Side-chain replacements in a nanobody against a YqcC family protein

The target is a YqcC family protein from Gammaproteobacteria: MSQHLSLLLADIMQALKQAGLYSRQPPSPQAMASSMPFCCDSMPLEQWLQFILIPRLQAMLAAGQPLPNKVAILPMAEQVYAGRDEKIQPLLAAITRLDLCLNKP

The starting nanobody, numbered sequentially along its chain: EVQLLESGGGEVQPGGSLRLSCAASGFTVSSYHMSWYRQAPGKQREWVSTIKSDGSTNYAESVKGRFTISRDNAKNTLYLQMSSLRAEDTAVYYCARYNLRGILEISSDGGVVWGQGTLVTVKP

The two are predicted to dock like this:
Amino acid sequence: MSQHLSLLLADIMQALKQAGLYSRQPPSPQAMASSMPFCCDSMPLEQWLQFILIPRLQAMLAAGQPLPNKVAILPMAEQVYAGRDEKIQPLLAAITRLDLCLNKP
Amino acid sequence: EVQLLESGGGEVQPGGSLRLSCAASGFTVSSYHMSWYRQAPGKQREWVSTIKSDGSTNYAESVKGRFTISRDNAKNTLYLQMSSLRAEDTAVYYCARYNLRGILEISSDGGVVWGQGTLVTVKP
């Protein structure tokens, strides 16, 4: 689980770069404090993936904390990125694997 | 069954106004965070506005002061009042329901639920 999850998170980071969605600057502290799912009212989905999801899961792994197990990132990503070209497909595939990994019984 | 049905789109001149509606069934609108998104041709879908279950609202910077999100709990319907419309507002508009659970936890009653969209065209 933990080695597999770490590889999946790295795959998402690489897929963000390949899709041109990687950012060098994090969102503001105010944006990071959003209480909305996906921080949808303060940042685009790709920044939530890069600066919220990945670091939080990495920190949970490092601390040995229970991982979330009711996660549905792919349905959001499929709709948000539906208008993008084929360069988005590795990102959608990586998100699919992450959803499957986290939702295992 | 949970469903969202948008309506109210159409053609409008620059500076004009439209009110979009999103009729909800299978759940109570006021119990969830509700949002409008839009998708212009060839672009990804972008967030426009949110009304939270507690009634508080927020807007994308590009629409602040021009758009107003609201709901009518008796009709179980979400609205987007759009005014001072511009060519860049041309898009298919979608309503979306979010789960109230935390950022990484979405309940088994579903994640984000989307409507099928309504087209708004602002003529040049």
């Amino acid at each position: 689980m933990s080695q597999h999850l770490s590889l999946l998170l790295a795959d998402i980071m690489q897929a963000l770069k390949q899709a041109g969605l990687y950012s060098r600057q994090p969102p503001s502290p105010q944006a990071m404090a959003s209480s909305m799912p996906f921080c949808c009212d303060s940042m685009p989905l790709e920044q939530w993936l890069q600066f919220i999801l990945i670091p939080r899961l990495q920190a949970m792994l490092a601390a040995g904390q229970p991982l979330p197990n009711k996660v549905a990132i792919l349905p959001m990503a499929e709709q948000v990125y539906a208008g993008r070209d084929e360069k988005i497909q590795p990102l959608l595939a990586a998100i699919t694997r992450l959803d499957l990994c986290l939702n295992k019984p | 069954e949970v469903q969202l049905l948008e309506s109210g789109g159409g053609e409008v001149q620059p500076g004009g106004s439209l009110r979009l509606s999103c009729a909800a069934s299978g759940f109570t609108v006021s119990s969830y965070h509700m949002s409008w998104y839009r998708q212009a041709p060839g672009k990804q879908r972008e967030w426009v506005s949110t009304i939270k279950s507690d009634g508080s609202t927020n807007y994308a910077e590009s629409v602040k002061g021009r758009f107003t999100i609201s709901r009518d709990n008796a009709k179980n319907t979400l609205y987007l009042q759009m005014s001072s419309l511009r060519a860049e507002d041309t898009a298919v508009y979608y309503c979306a329901r979010y789960n109230l659970r935390g950022i990484l936890e979405i309940s088994s009653d579903g994640g984000v639920v989307w409507g099928q969209g309504t087209l708004v065209t602002v003529k040049p």

Every structure and binding effect described here is computed rather than measured.

Trial 1. Computed against the starting design, N58S+I103T is negative for binding. In the binder's CDR3, I103 rests against target W48, whereas the smaller, more polar threonine finds no lasting partner. Position 58, in CDR2, only grazes target D41 either way, so the lost hydrophobic contact is the likelier cause.

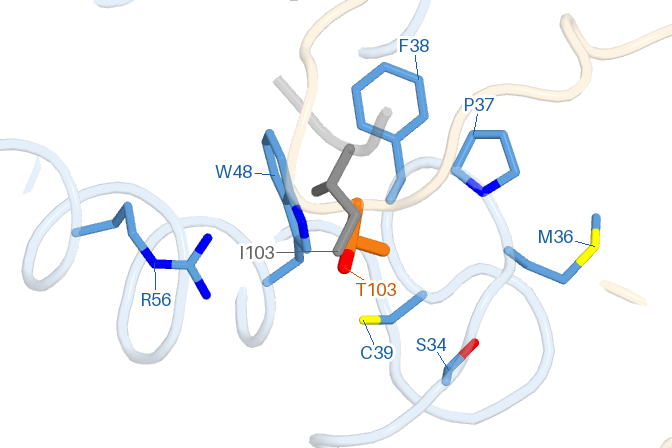
I103T near target F38, W48 and R56, with the old side chain gray, the new one orange and target residues blue. Dashes in these pictures mark polar contacts in a single prediction; the text follows the consensus of the predictions, so the two can differ.

Trial 2. The K52N+N99I variant is predicted to bind far more weakly than the start. In CDR2, K52 hydrogen-bonds to target S35 and lies against M36, while N99 in CDR3 brushes target P37. Asparagine may lack the lysine's reach, but the variant cannot be placed reliably on the target, so its contacts are unknown.

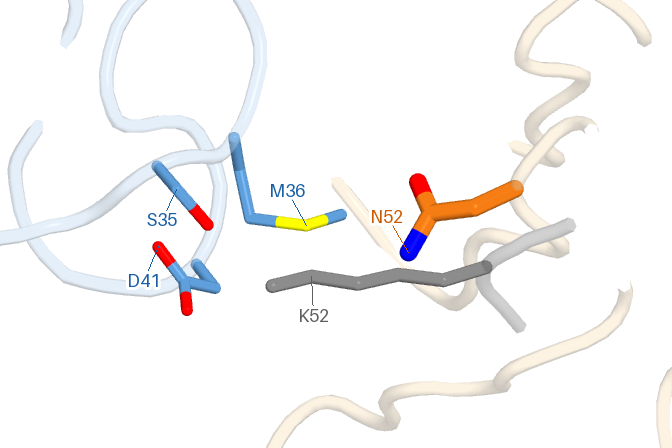
K52N beside target S35, M36 and D41.

Trial 3. With K52Y+L104V, the modelled grip on the target loosens greatly. A bulky ring replaces the flexible lysine, and valine shortens a CDR3 side chain that reached target W48, R56 and P68. No dependable complex emerges, and either replacement could be responsible.

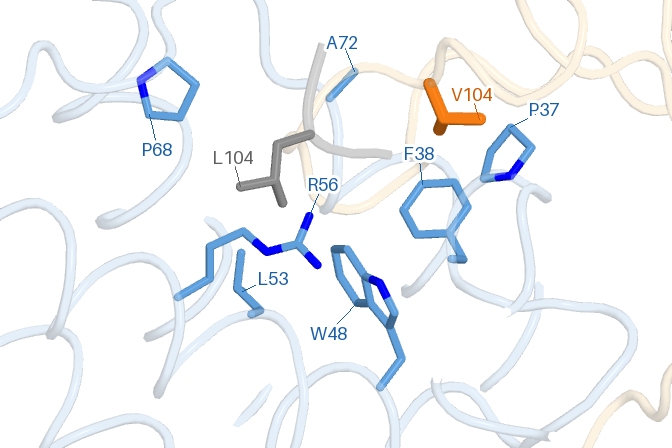
L104V, overlaid on the earlier pose, near target W48, L53, R56 and P68.

Trial 4. Think of T50N+N58D as a large downgrade to predicted binding. In CDR2, T50 loses a methyl group beside target M36, and position 58 gains a negative charge near target D41. Poorer packing and repulsion are both plausible, though the variant's placement is too uncertain to show either.

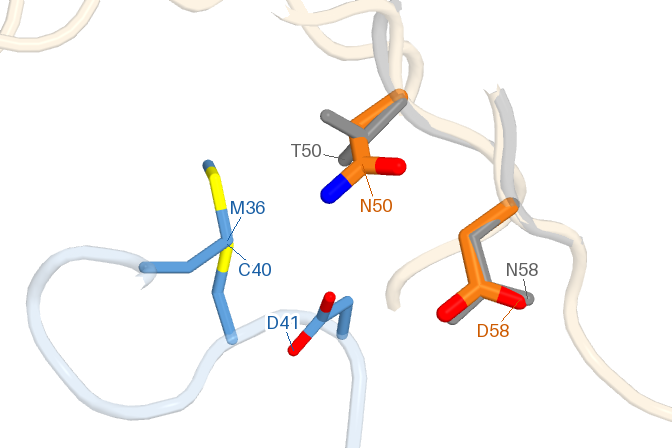
T50N+N58D, overlaid on the earlier pose, with target M36, C40 and D41.

Trial 5. Computed for S35F+L104F: much weaker binding to the target. The binder's own S35, in CDR1, has no stable target contact, and a large ring there may crowd its neighbors. Without a trustworthy pose, that effect cannot be separated from the change at 104.

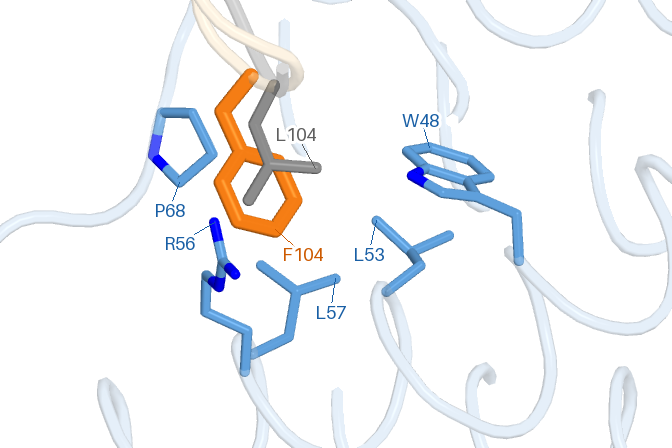
L104F among target W48, L53, R56, L57 and P68.

Trial 6. In silico, the affinity of N58K+L104Y improves over the start. K58 forms a salt bridge with target D41 and a hydrogen bond to its backbone, where asparagine hardly reached. Y104 gives up the leucine's packing and just skims target R56. Nearby, binder I103 leaves target W48, while binder I106 trades target K70 and A72 for W48 and L53. The charge pairing probably helps, but it is not tested alone. Both replacements are carried forward.

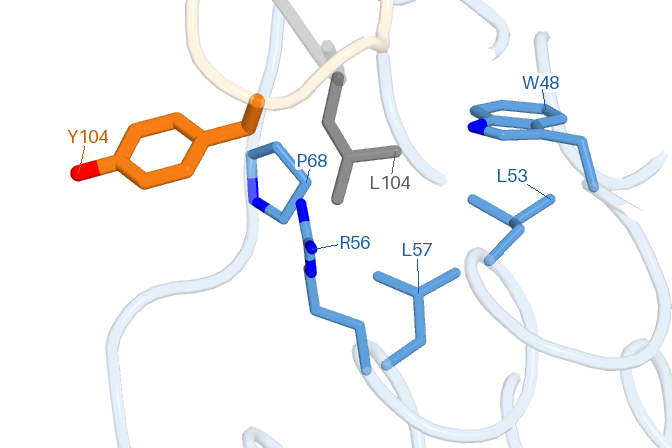
L104Y among target W48, L53, R56, L57 and P68.

Trial 7. Computed against the best design so far, Y98F+I103V is positive for binding. In CDR3, F98 keeps the tyrosine's contacts with target M36, P37 and C40 and adds F38 and M76, suggesting that this nonpolar patch suits a ring without a hydroxyl. V103 meets target S35, whereas the isoleucine had been left without a partner. Both are kept.

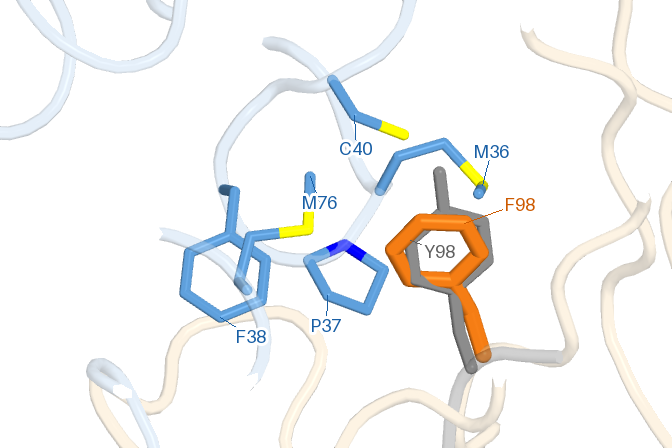
Y98F with target M36, P37, F38, C40 and M76.

Trial 8. The H33M+I106N variant is predicted to bind far more weakly than the best design so far. In CDR1, M33 adds target P37 to the histidine's contact with M36. In CDR3, N106 lies against target K70, abandoning the isoleucine's hydrophobic contact with W48. Binder K52 also loses target S35 and M36, and binder K58 its hydrogen bond to target D41, so the cost may be spread across loops.

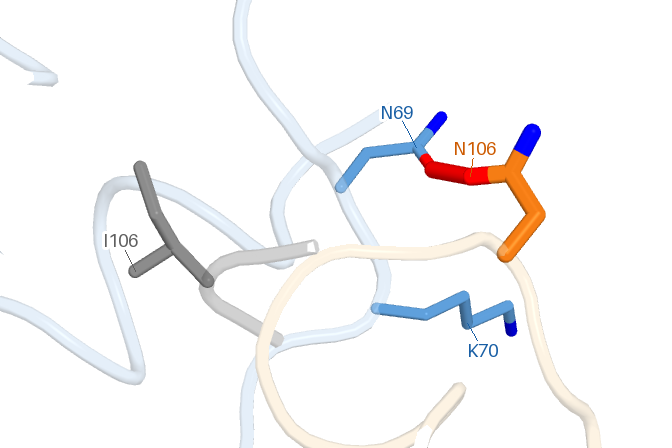
I106N near target N69 and K70, with the old binder overlaid on the new pose.

Trial 9. With S107T+G111M, the modelled grip loosens sharply. Both CDR3 positions previously made only glancing contact. Now T107 meets target P68 and M111 meets target A72, while framework Q44 slips off target V80. These contacts do not explain so large a drop, though losing glycine's flexibility might strain the loop.

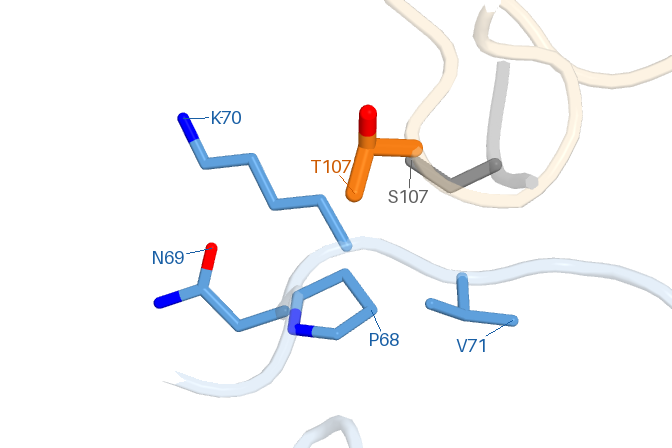
S107T beside target P68, N69, K70 and V71.

Trial 10. Think of Y104F+I106N as an upgrade to predicted binding. Where tyrosine only skimmed target R56, F104 settles among L53, R56, L57, M60 and P68, a largely hydrophobic pocket. N106 leaves target W48 but hydrogen-bonds to N69 and to the backbone of N69 and K70. Binder V103 moves from target S35 to W48, P68 and V71. Since I106N also appears in trial 8, its value seems to depend on the residues accompanying it. Both replacements are carried forward.

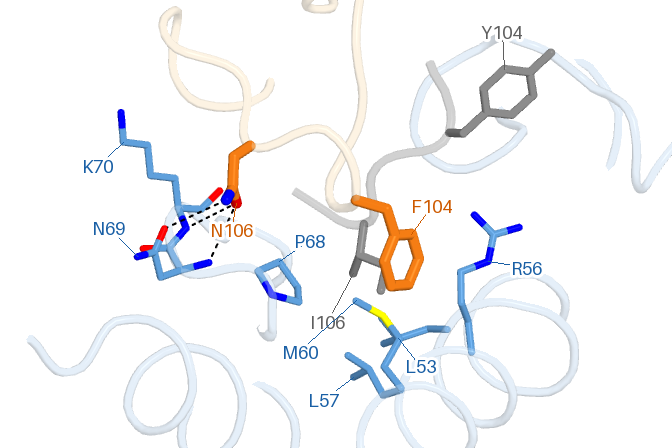
Y104F+I106N with target L53, R56, M60, P68, N69 and K70, the old binder overlaid on the new pose.

Trial 11. Computed for H33L+F104L: much weaker binding. L104 retains target L53 and R56 and gains W48, but misses L57, M60 and P68, so it appears to fill the pocket less fully than the ring. L33 shifts from target M36 to F38 and M76, and framework Q44 loses its hydrogen bond to target E46. Either replacement may contribute.

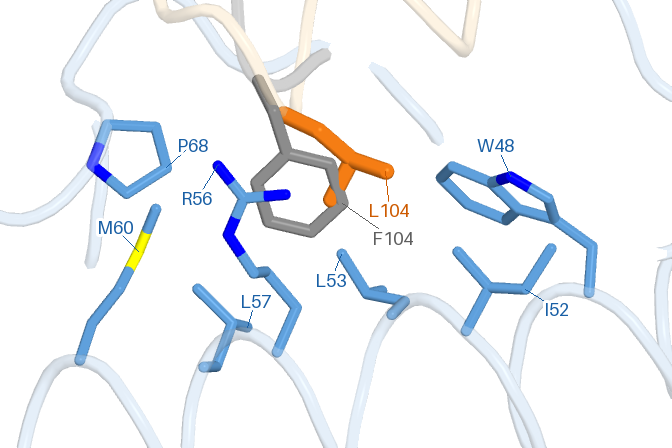
F104L among target W48, L53, R56, L57, M60 and P68.

Trial 12. In silico, the affinity of H33L+F98L declines steeply relative to the best design so far. L33 exchanges target M36 for P37, and L98 only brushes the patch that phenylalanine covered. Framework Y37 also loses target M76. H33L is shared with trial 11, which casts suspicion on it without isolating it.

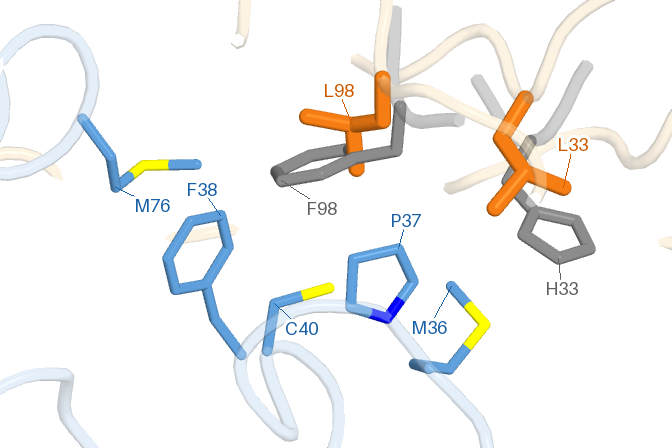
H33L+F98L with target M36, P37, F38, C40 and M76.

Trial 13. Computed against the best design so far, F98L+N99Q is about flat for binding. L98 again makes only light contact, but the longer Q99 lies against target P37 and F38, where asparagine merely grazed P37. Glutamine may compensate, or the ring may matter less than its contacts suggest. The pair is not kept.

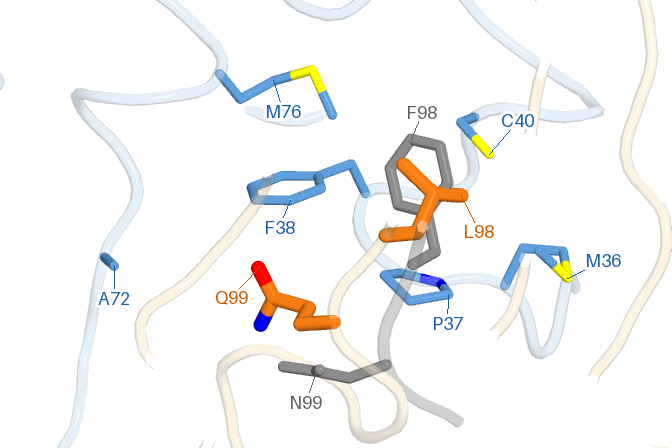
F98L+N99Q with target M36, P37, F38, C40 and M76.

Trial 14. The K52S+N106W variant is predicted to bind far more weakly. The short S52 loses the hydrogen bond to target S35 and scarcely reaches M36. W106 spreads over target W48, P68, K70 and V71 but makes none of the asparagine's hydrogen bonds. The added bulk apparently cannot offset the losses in both loops.

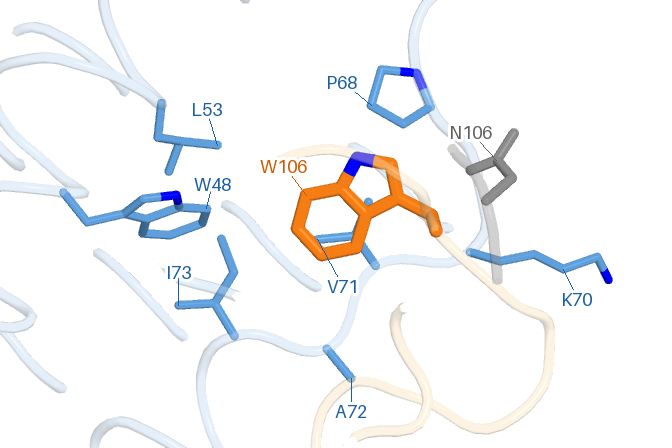
N106W among target W48, P68, K70 and V71.

Trial 15. With F98L+S108E, the modelled grip neither tightens nor loosens appreciably. L98 again sits lightly on its patch, while E108 in CDR3 reaches target K70, where serine had no stable contact. An acid beside a lysine could offset some lost packing, although no salt bridge appears. Neither replacement is kept.

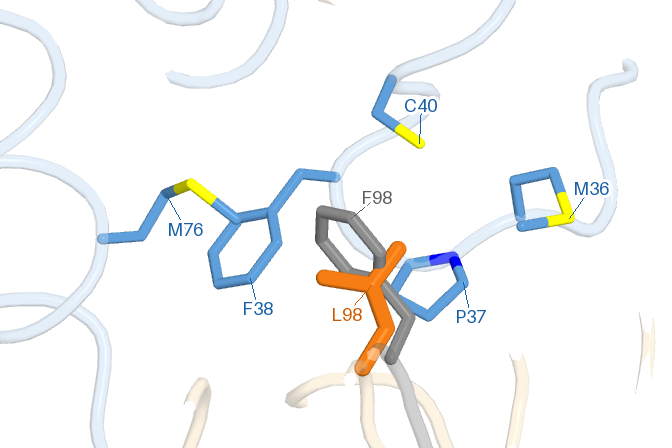
F98L with target M36, P37, F38, C40 and M76.

Trial 16. Think of H33M+L100R as roughly neutral for predicted binding. M33 again touches target M36 and P37. In CDR3, L100 only grazed target S35, and arginine finds no partner. Binder K52 loses target S35 and M36 with no evident net cost, so that loss alone is unlikely to explain trial 8. The best design so far stands.

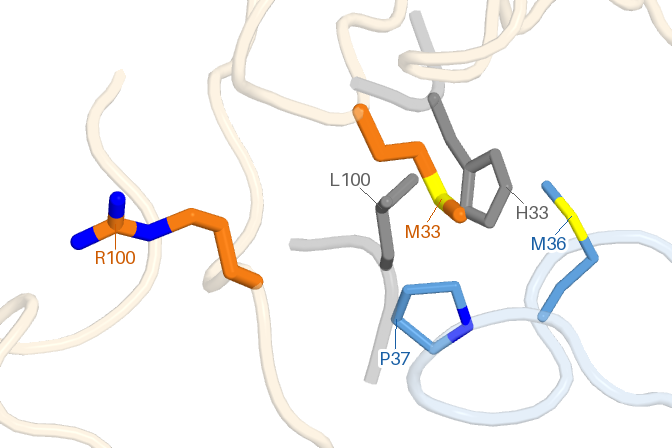
H33M+L100R near target M36 and P37.

Trial 17. Computed for G102Y+N106W: weaker binding. In CDR3, Y102 does no more than glycine did, brushing target P37. W106 touches target V71 without the asparagine's hydrogen bonds, and binder V103 loses target P68 and V71. As in trial 14, tryptophan seems a poor substitute for a small polar group beside this target loop.

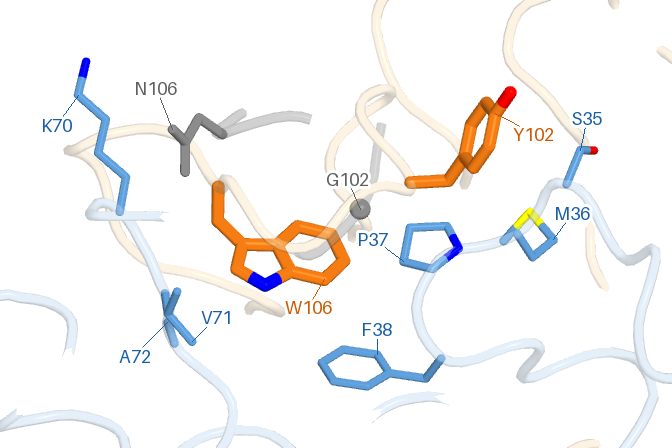
G102Y+N106W near target P37, F38, K70 and V71.

The best design overall comes from trial 10. It carries N58K+Y98F+I103V+L104F+I106N, has a confidently modelled interface, and is predicted to bind far better than the start.

Its sequence: EVQLLESGGGEVQPGGSLRLSCAASGFTVSSYHMSWYRQAPGKQREWVSTIKSDGSTKYAESVKGRFTISRDNAKNTLYLQMSSLRAEDTAVYYCARFNLRGVFENSSDGGVVWGQGTLVTVKP

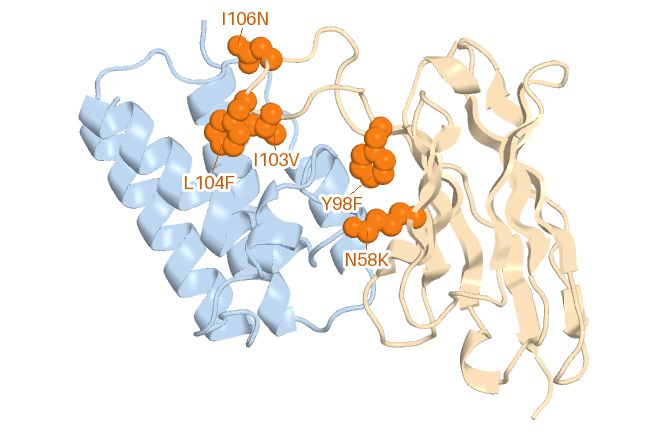
The whole final complex, with the target pale blue, the binder pale orange and side chains that differ from the start as orange spheres.

The predictions favor a binder whose CDR3 combines hydrophobic packing with well-placed hydrogen bonds. Phenylalanine at 104 fills the target pocket around L53, L57 and M60, and valine at 103 covers target W48, P68 and V71. Alongside them, asparagine at 106 bonds to the target's N69 and K70. Phenylalanine at 98 suits the target patch around M36, F38 and M76, although leucine is tolerated with N99Q or S108E.

In CDR2, the predictions favor lysine at 58 facing target D41, with T50 and K52 joining CDR1's H33 around target M36. The framework contributes through residues left unvaried: Q44 and R45 hydrogen-bond to target E46, Q79, V80 and R84, binder Y37 and W114 cover target M76, and binder W47 meets target C40 and D41.

The predictions disfavor variants that replace K52 or carry leucine at 33, tryptophan at 106, T50N+N58D or S107T+G111M. Because every replacement is tested with a partner, these preferences are firmer for the combinations than for any single residue.